# Fitting an antibody to a strand surface of a DUF995 protein

The target, a DUF995 domain-containing protein from Paracoccaceae, poses a mixed chemical problem. Its strands present hydrophobic Val, Leu and Met side chains among glycines, which offer only backbone, while the neighbouring loops carry acidic groups. A binder has to cover the greasy surface without stripping water from polar atoms and leaving them unpartnered.

Target sequence: MRISFLAFLLTAATLAAAEETPVSTETFRAYAEGWTLYFEEDGEPFGAEAFRRDGTVTWKPEGGPCIDGVWGGDETGRICFLYPEAMACWRITRDGDGKIARMEDGSLEIRIVGRDRRPLVCGDEPAI

Starting antibody Fv: VH: DVQLQESGPSLVKPSQTLSLTCSVTGDLMFPPALSWIRKFPGNRLEYMGYVFYNDNAFYNPSLKSRISITRDTSKNQYYLDLNSVTTEDTATYYCANIGLEYWGQGTLVTVSA VL: DIVLTQSPATLSVTPGNSVSLSCRASQSIYESLHWYQQKSHESPRLLIKYASTLESGIPSRFRGRGRGTRFRLSINSVETEDFGMYFCQQDKKFPFTFGGGTKLEIK

Every structure here, like every gain, loss or tie, is a computational estimate rather than a measurement. Residues are numbered sequentially along each chain, not by an antibody scheme, and heavy-chain or light-chain labels mark the binder.

## Heavy-chain loops over the hydrophobic strands

The first design changes heavy-chain Met29 to Ile and Ile98 to Pro. Met29, in CDR-H1, has no lasting contact, while Ile98, in CDR-H3, rests on target Leu82 and Met87. This variant is predicted to engage the target more strongly than the start, and both edits carry forward.

Pro98 keeps only target Leu82, and Ile29 makes no stable contact. Proline may stiffen the loop, but the contacts do not explain the gain or assign it to either edit.

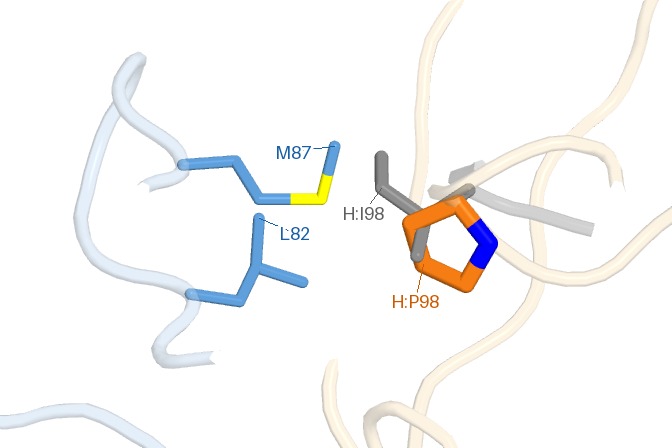
Heavy-chain Ile98 to Pro beside target Leu82 and Met87, with the old side chain gray, the new one orange and target residues blue. In every panel, a dashed line is a polar contact in that particular model; some don't hold up in repeat predictions, and the text doesn't count them.

Next come heavy-chain Pro32 to Leu and Phe52 to Leu. Pro32 touches target Val70, and Phe52, in CDR-H2, spans target Gly69, Val70, Leu82 and Tyr83. In the model this form grips more tightly, becoming the best design so far.

Leu32 reaches target Gly55 and Val70, while Leu52 narrows to target Val70 and Leu82. Heavy-chain Glu101 gains a salt bridge to target Arg78, though it also nears the like-charged target Asp74. Together, the edits may seat the heavy chain better.

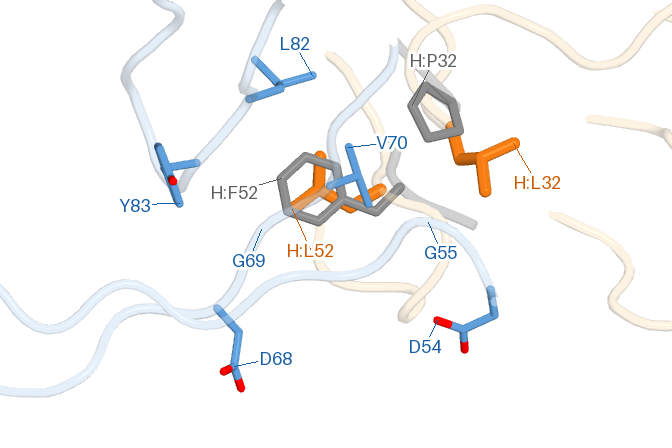
Heavy-chain Phe52 to Leu and Pro32 to Leu, with target Gly55, Val70, Leu82 and Tyr83.

## Around the target's Pro84 and Glu85

Heavy-chain Tyr50 to Ser is paired with Phe58 to Leu in CDR-H2. Tyr50 lies against target Leu82 and hydrogen-bonds to the backbone of target Tyr83 and Glu85, while Phe58 covers target Pro84 and Glu85. The computed verdict is much worse binding, and the pair is dropped.

Leu58 keeps its neighbours, but Ser50 loses hold of the target. Serine's hydroxyl probably sits on too short a side chain to reach that backbone, although the edits are not separated here.

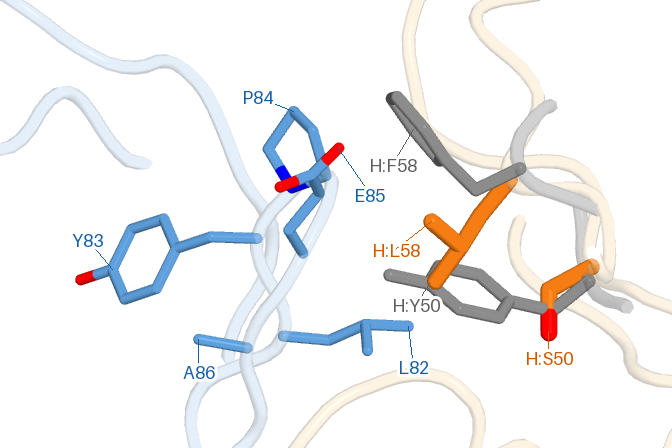
Heavy-chain Tyr50 to Ser and Phe58 to Leu along target Leu82 through Ala86.

Heavy-chain Tyr50 to Phe, made alone, removes the hydroxyl that meets the target backbone and leaves the ring. The variant is predicted to be a worse binder than the best design so far, so Tyr50 stays.

Phe50 touches target Leu82 and Pro84 but makes no hydrogen bonds. Packing alone apparently cannot replace a polar partner for the target's backbone.

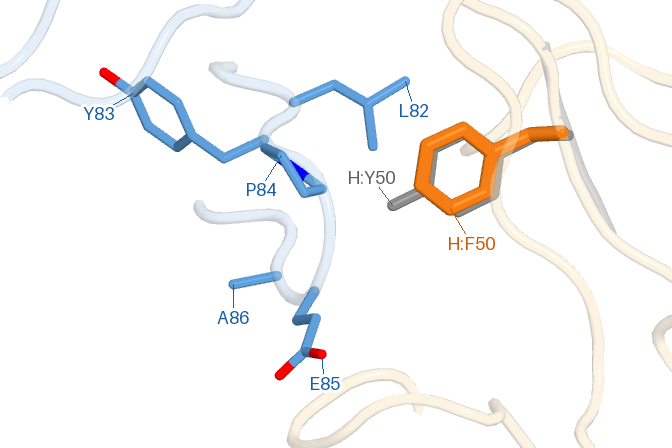
Heavy-chain Tyr50 to Phe beside target Leu82, Tyr83, Pro84 and Glu85.

Heavy-chain Phe58 to Ala removes the ring lying over target Pro84 and Glu85. Incorporating it is expected to boost affinity, and it is kept.

Ala58 touches only target Glu85. Heavy-chain Phe30 shifts from target Gly73 and Asp74 toward Trp71 and Leu82, and heavy-chain Glu101 no longer crowds target Asp74. Less bulk at this edge may let the other loops settle more favorably.

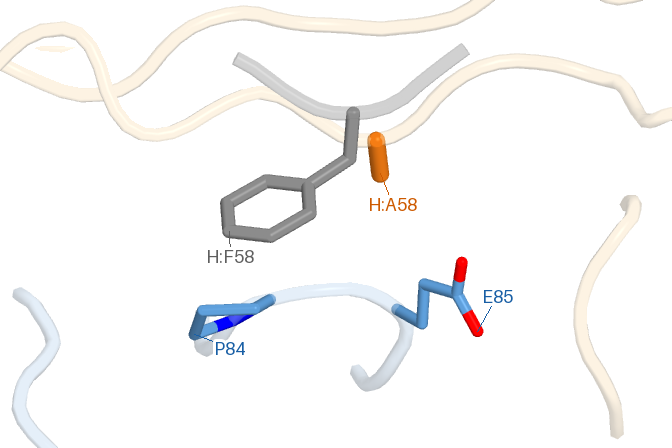
Heavy-chain Phe58 to Ala beside target Pro84 and Glu85.

## Across the Val70, Leu82 and Met87 patch

One design combines heavy-chain Ala33 to Trp and Leu52 to Lys with light-chain Tyr30 to Lys and Phe94 to His. Ala33 grazes target Leu82, and Leu52 covers target Leu82 through Pro84. Tyr30 meets target Asp105 and Ser107, and Phe94 meets target Glu85. The variant is predicted to engage far less strongly and is set aside.

The model cannot place this binder reliably, so its new contacts are unknown. Bulk or charge near target Leu82 could be responsible, but no single edit can be blamed.

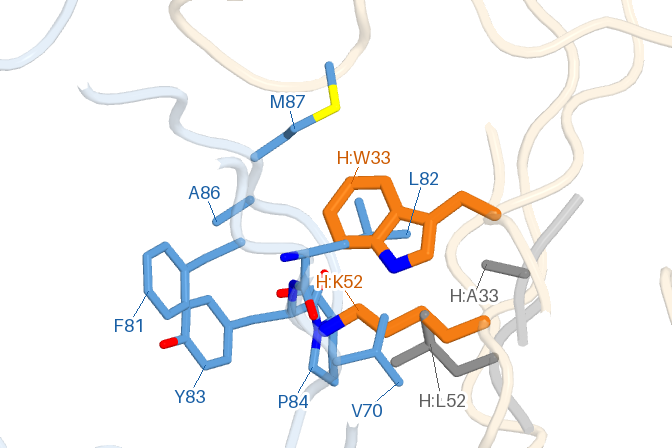
Heavy-chain Leu52 to Lys and Ala33 to Trp near target Val70, Leu82 and Pro84, with the variant laid onto the earlier design's pose.

Heavy-chain Asn56 to Thr and Gly99 to Leu alter residues that only brush target Pro84 and Met87, respectively. This form is modelled to grip about as tightly, leaving the best design so far unchanged.

Thr56 remains marginal, while Leu99 settles against target Met87 and Cys89. Contacts lost elsewhere, including heavy-chain Tyr53 with target Val70, may offset the added packing.

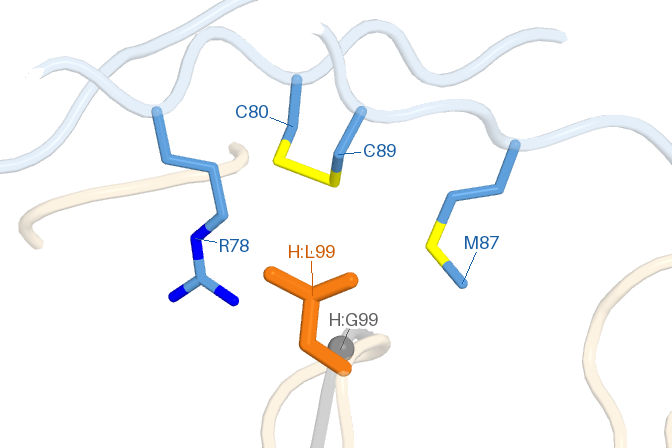
Heavy-chain Gly99 to Leu among target Arg78, Cys80, Met87 and Cys89.

The heavy chain next takes Phe30 to Asn, Leu32 to Glu, Leu52 to Val and Tyr53 to Lys. Phe30 spans target Val70, Trp71 and Cys80 through Leu82. Leu32 touches target Val70, Leu52 covers target Leu82 through Pro84, and Tyr53 meets target Thr56 and Val70. The verdict is a drop in predicted binding, and none is kept.

Asn30 sits by target Gly72, Gly73 and Cys80, and Glu32 disengages. Val52 touches target Val70 and Leu82, while Lys53 hydrogen-bonds to the backbone of target Asp54. Reduced hydrophobic coverage of the strands is a plausible shared cause.

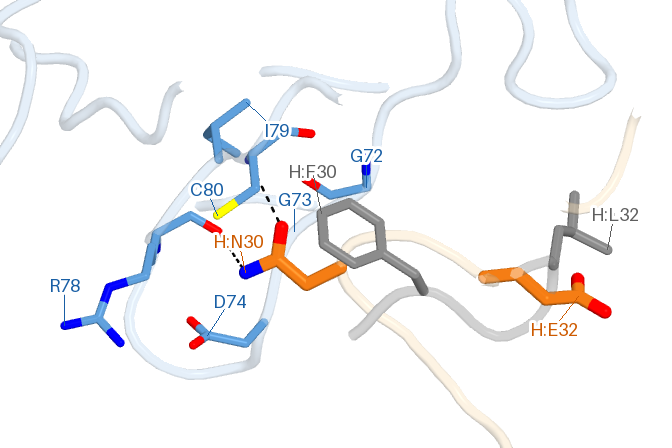
Heavy-chain Phe30 to Asn and Leu32 to Glu near target Gly72, Gly73 and Cys80, with the old binder laid onto the new pose.

Heavy-chain Pro98 to Lys accompanies light-chain Ser32 to Ala. Pro98 rests on target Leu82, and Ser32 hydrogen-bonds to target Asp105. The variant is computed to be a far worse binder and is discarded.

Lys98 lies along target Cys80, Leu82 and Met87, with no evident partner for its charge. Ala32 touches target Asp105 without the hydrogen bond. Either edit could leave a charged group poorly satisfied.

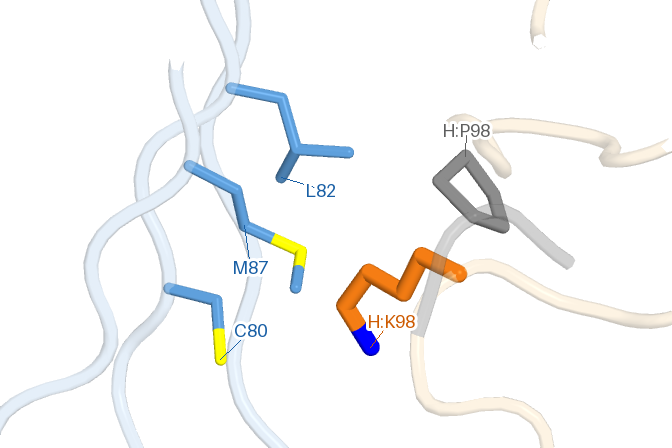
Heavy-chain Pro98 to Lys beside target Cys80, Leu82 and Met87.

## The rim and the neighbouring loops of both chains

Heavy-chain Ile29 to Phe comes with Tyr53 to Gln on the same chain. Ile29 now touches target Gly72 and Asp74, and Tyr53 covers target Thr56 and Val70. Incorporating both is expected to leave affinity about the same, and neither is adopted.

Phe29 finds no stable partner, while Gln53 keeps target Val70 and hydrogen-bonds to the backbone of target Asp54. These positions seem tolerant, though opposing effects could cancel.

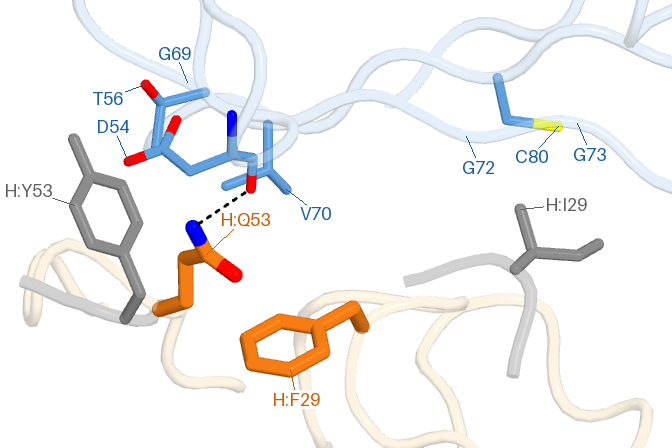
Heavy-chain Tyr53 to Gln and Ile29 to Phe, with target Asp54, Thr56, Val70 and Gly72.

Light-chain Lys49 to Pro and Phe96 to Tyr change a framework residue against target Arg78 and a CDR-L3 ring against target Met87. This variant is predicted to engage much less strongly, so both original residues stay.

Pro49 scarcely reaches target Arg78, whose salt bridge with light-chain Glu55 disappears. Tyr96 trades packing for a hydrogen bond to the backbone of target Met87. Proline may distort the framework, or the hydroxyl may fit poorly.

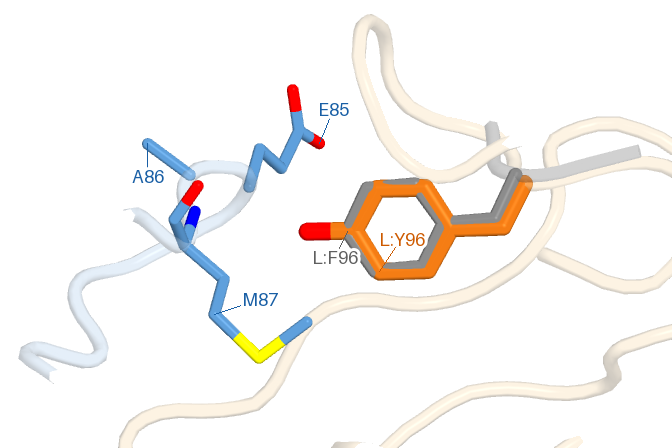
Light-chain Phe96 to Tyr beside target Glu85, Ala86 and Met87.

Heavy-chain Leu52 to Ile is tried with light-chain Glu31 to Leu. Leu52 covers target Leu82 through Pro84, while Glu31 touches target Asp105 and shares a backbone-to-backbone hydrogen bond with it. The modelled grip is about as tight, and the edits are not carried forward.

Ile52 retains target Leu82 and Pro84, and Leu31 preserves the contacts with target Asp105. A bond between backbones needs no particular side chain, which probably explains that position's tolerance.

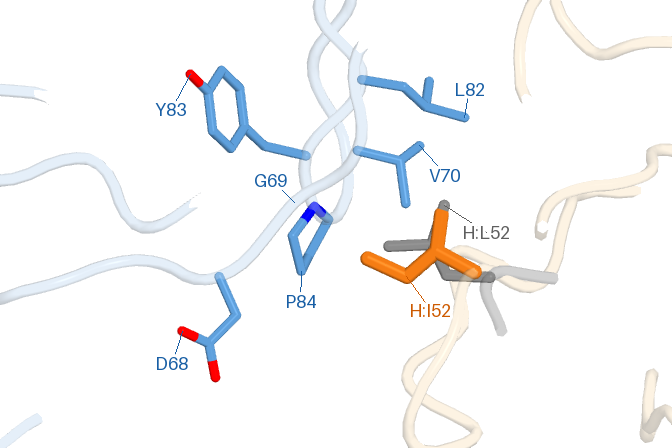
Heavy-chain Leu52 to Ile near target Val70, Leu82, Tyr83 and Pro84.

Heavy-chain Leu32 to Gly and Asn54 to Glu join a repeat of heavy-chain Asn56 to Thr and Gly99 to Leu. Leu32 rests on target Val70, and the other three graze target Asp68, Pro84 and Met87, respectively. The computed verdict is improved binding, and all four enter the best design so far.

Gly32 and Glu54 make no lasting contact. Thr56 now presses on target Pro84, Leu99 covers target Met87 and Cys89, and heavy-chain Glu101 pairs with target Arg78. Because Thr56 and Leu99 together were neutral, the gain seems to need Gly32, Glu54 or both, perhaps through altered loop shape.

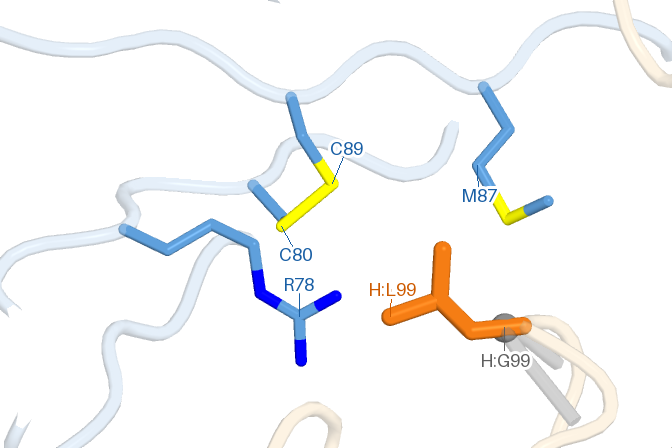
Heavy-chain Gly99 to Leu with target Arg78, Cys80, Met87 and Cys89.

Heavy-chain Tyr53 to Asp is combined with light-chain Phe94 to His. Tyr53 covers target Thr56 and Val70, and Phe94 touches target Glu85. The variant is predicted to be about as good a binder, and the best design so far stands.

His94 keeps target Glu85, while Asp53 loses contact, again suggesting that the heavy-chain Tyr53 ring is dispensable.

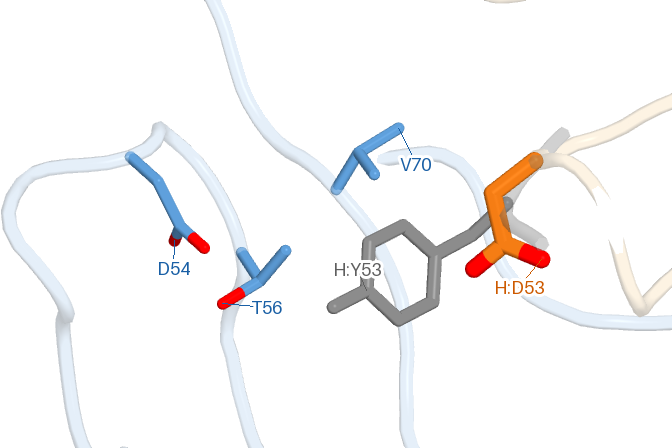
Heavy-chain Tyr53 to Asp near target Asp54, Thr56 and Val70.

## The whole interface

The overall best design carries heavy-chain Ile29, Gly32, Leu52, Glu54, Thr56, Ala58, Pro98 and Leu99, with the light chain unchanged. It is predicted to bind far better than the start, through a confidently modelled interface.

Final sequence: VH: DVQLQESGPSLVKPSQTLSLTCSVTGDLIFPGALSWIRKFPGNRLEYMGYVLYEDTAAYNPSLKSRISITRDTSKNQYYLDLNSVTTEDTATYYCANPLLEYWGQGTLVTVSA VL: DIVLTQSPATLSVTPGNSVSLSCRASQSIYESLHWYQQKSHESPRLLIKYASTLESGIPSRFRGRGRGTRFRLSINSVETEDFGMYFCQQDKKFPFTFGGGTKLEIK

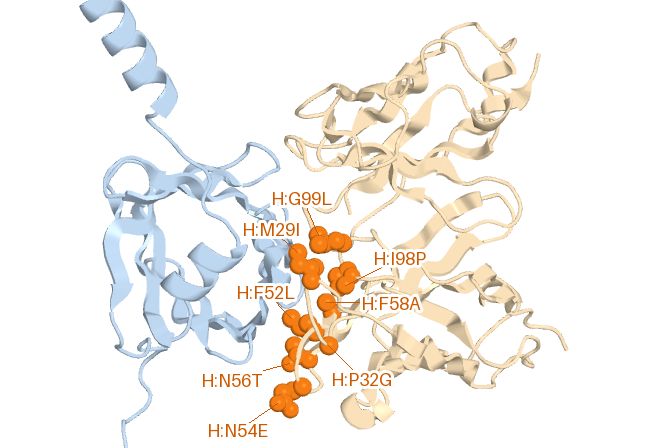
The final complex, with the target pale blue, the binder pale orange and side chains that differ from the start as orange spheres.

The predictions favor nonpolar cover for target Val70, Cys80, Leu82 and Met87, supplied by heavy-chain Phe30, Leu52 (or Ile), Pro98 and Leu99 and by light-chain Phe96. The clearest preferences, each isolated by a single edit, are heavy-chain Tyr50, whose hydroxyl reaches the target backbone, and a small alanine at heavy-chain position 58.

Around that core, the favored models give target Asp105 a hydrogen bond from light-chain Ser32, a salt bridge from light-chain Lys92 and a backbone partner at light-chain position 31. They also pair target Arg78 with heavy-chain Glu101. Heavy-chain position 53 and light-chain positions 31 and 94 appear to accept other side chains.

On the less certain evidence of combined edits, the predictions disfavor charged or small polar residues over the hydrophobic patch, loss of a polar partner for target Asp105, and light-chain Pro49 together with Tyr96.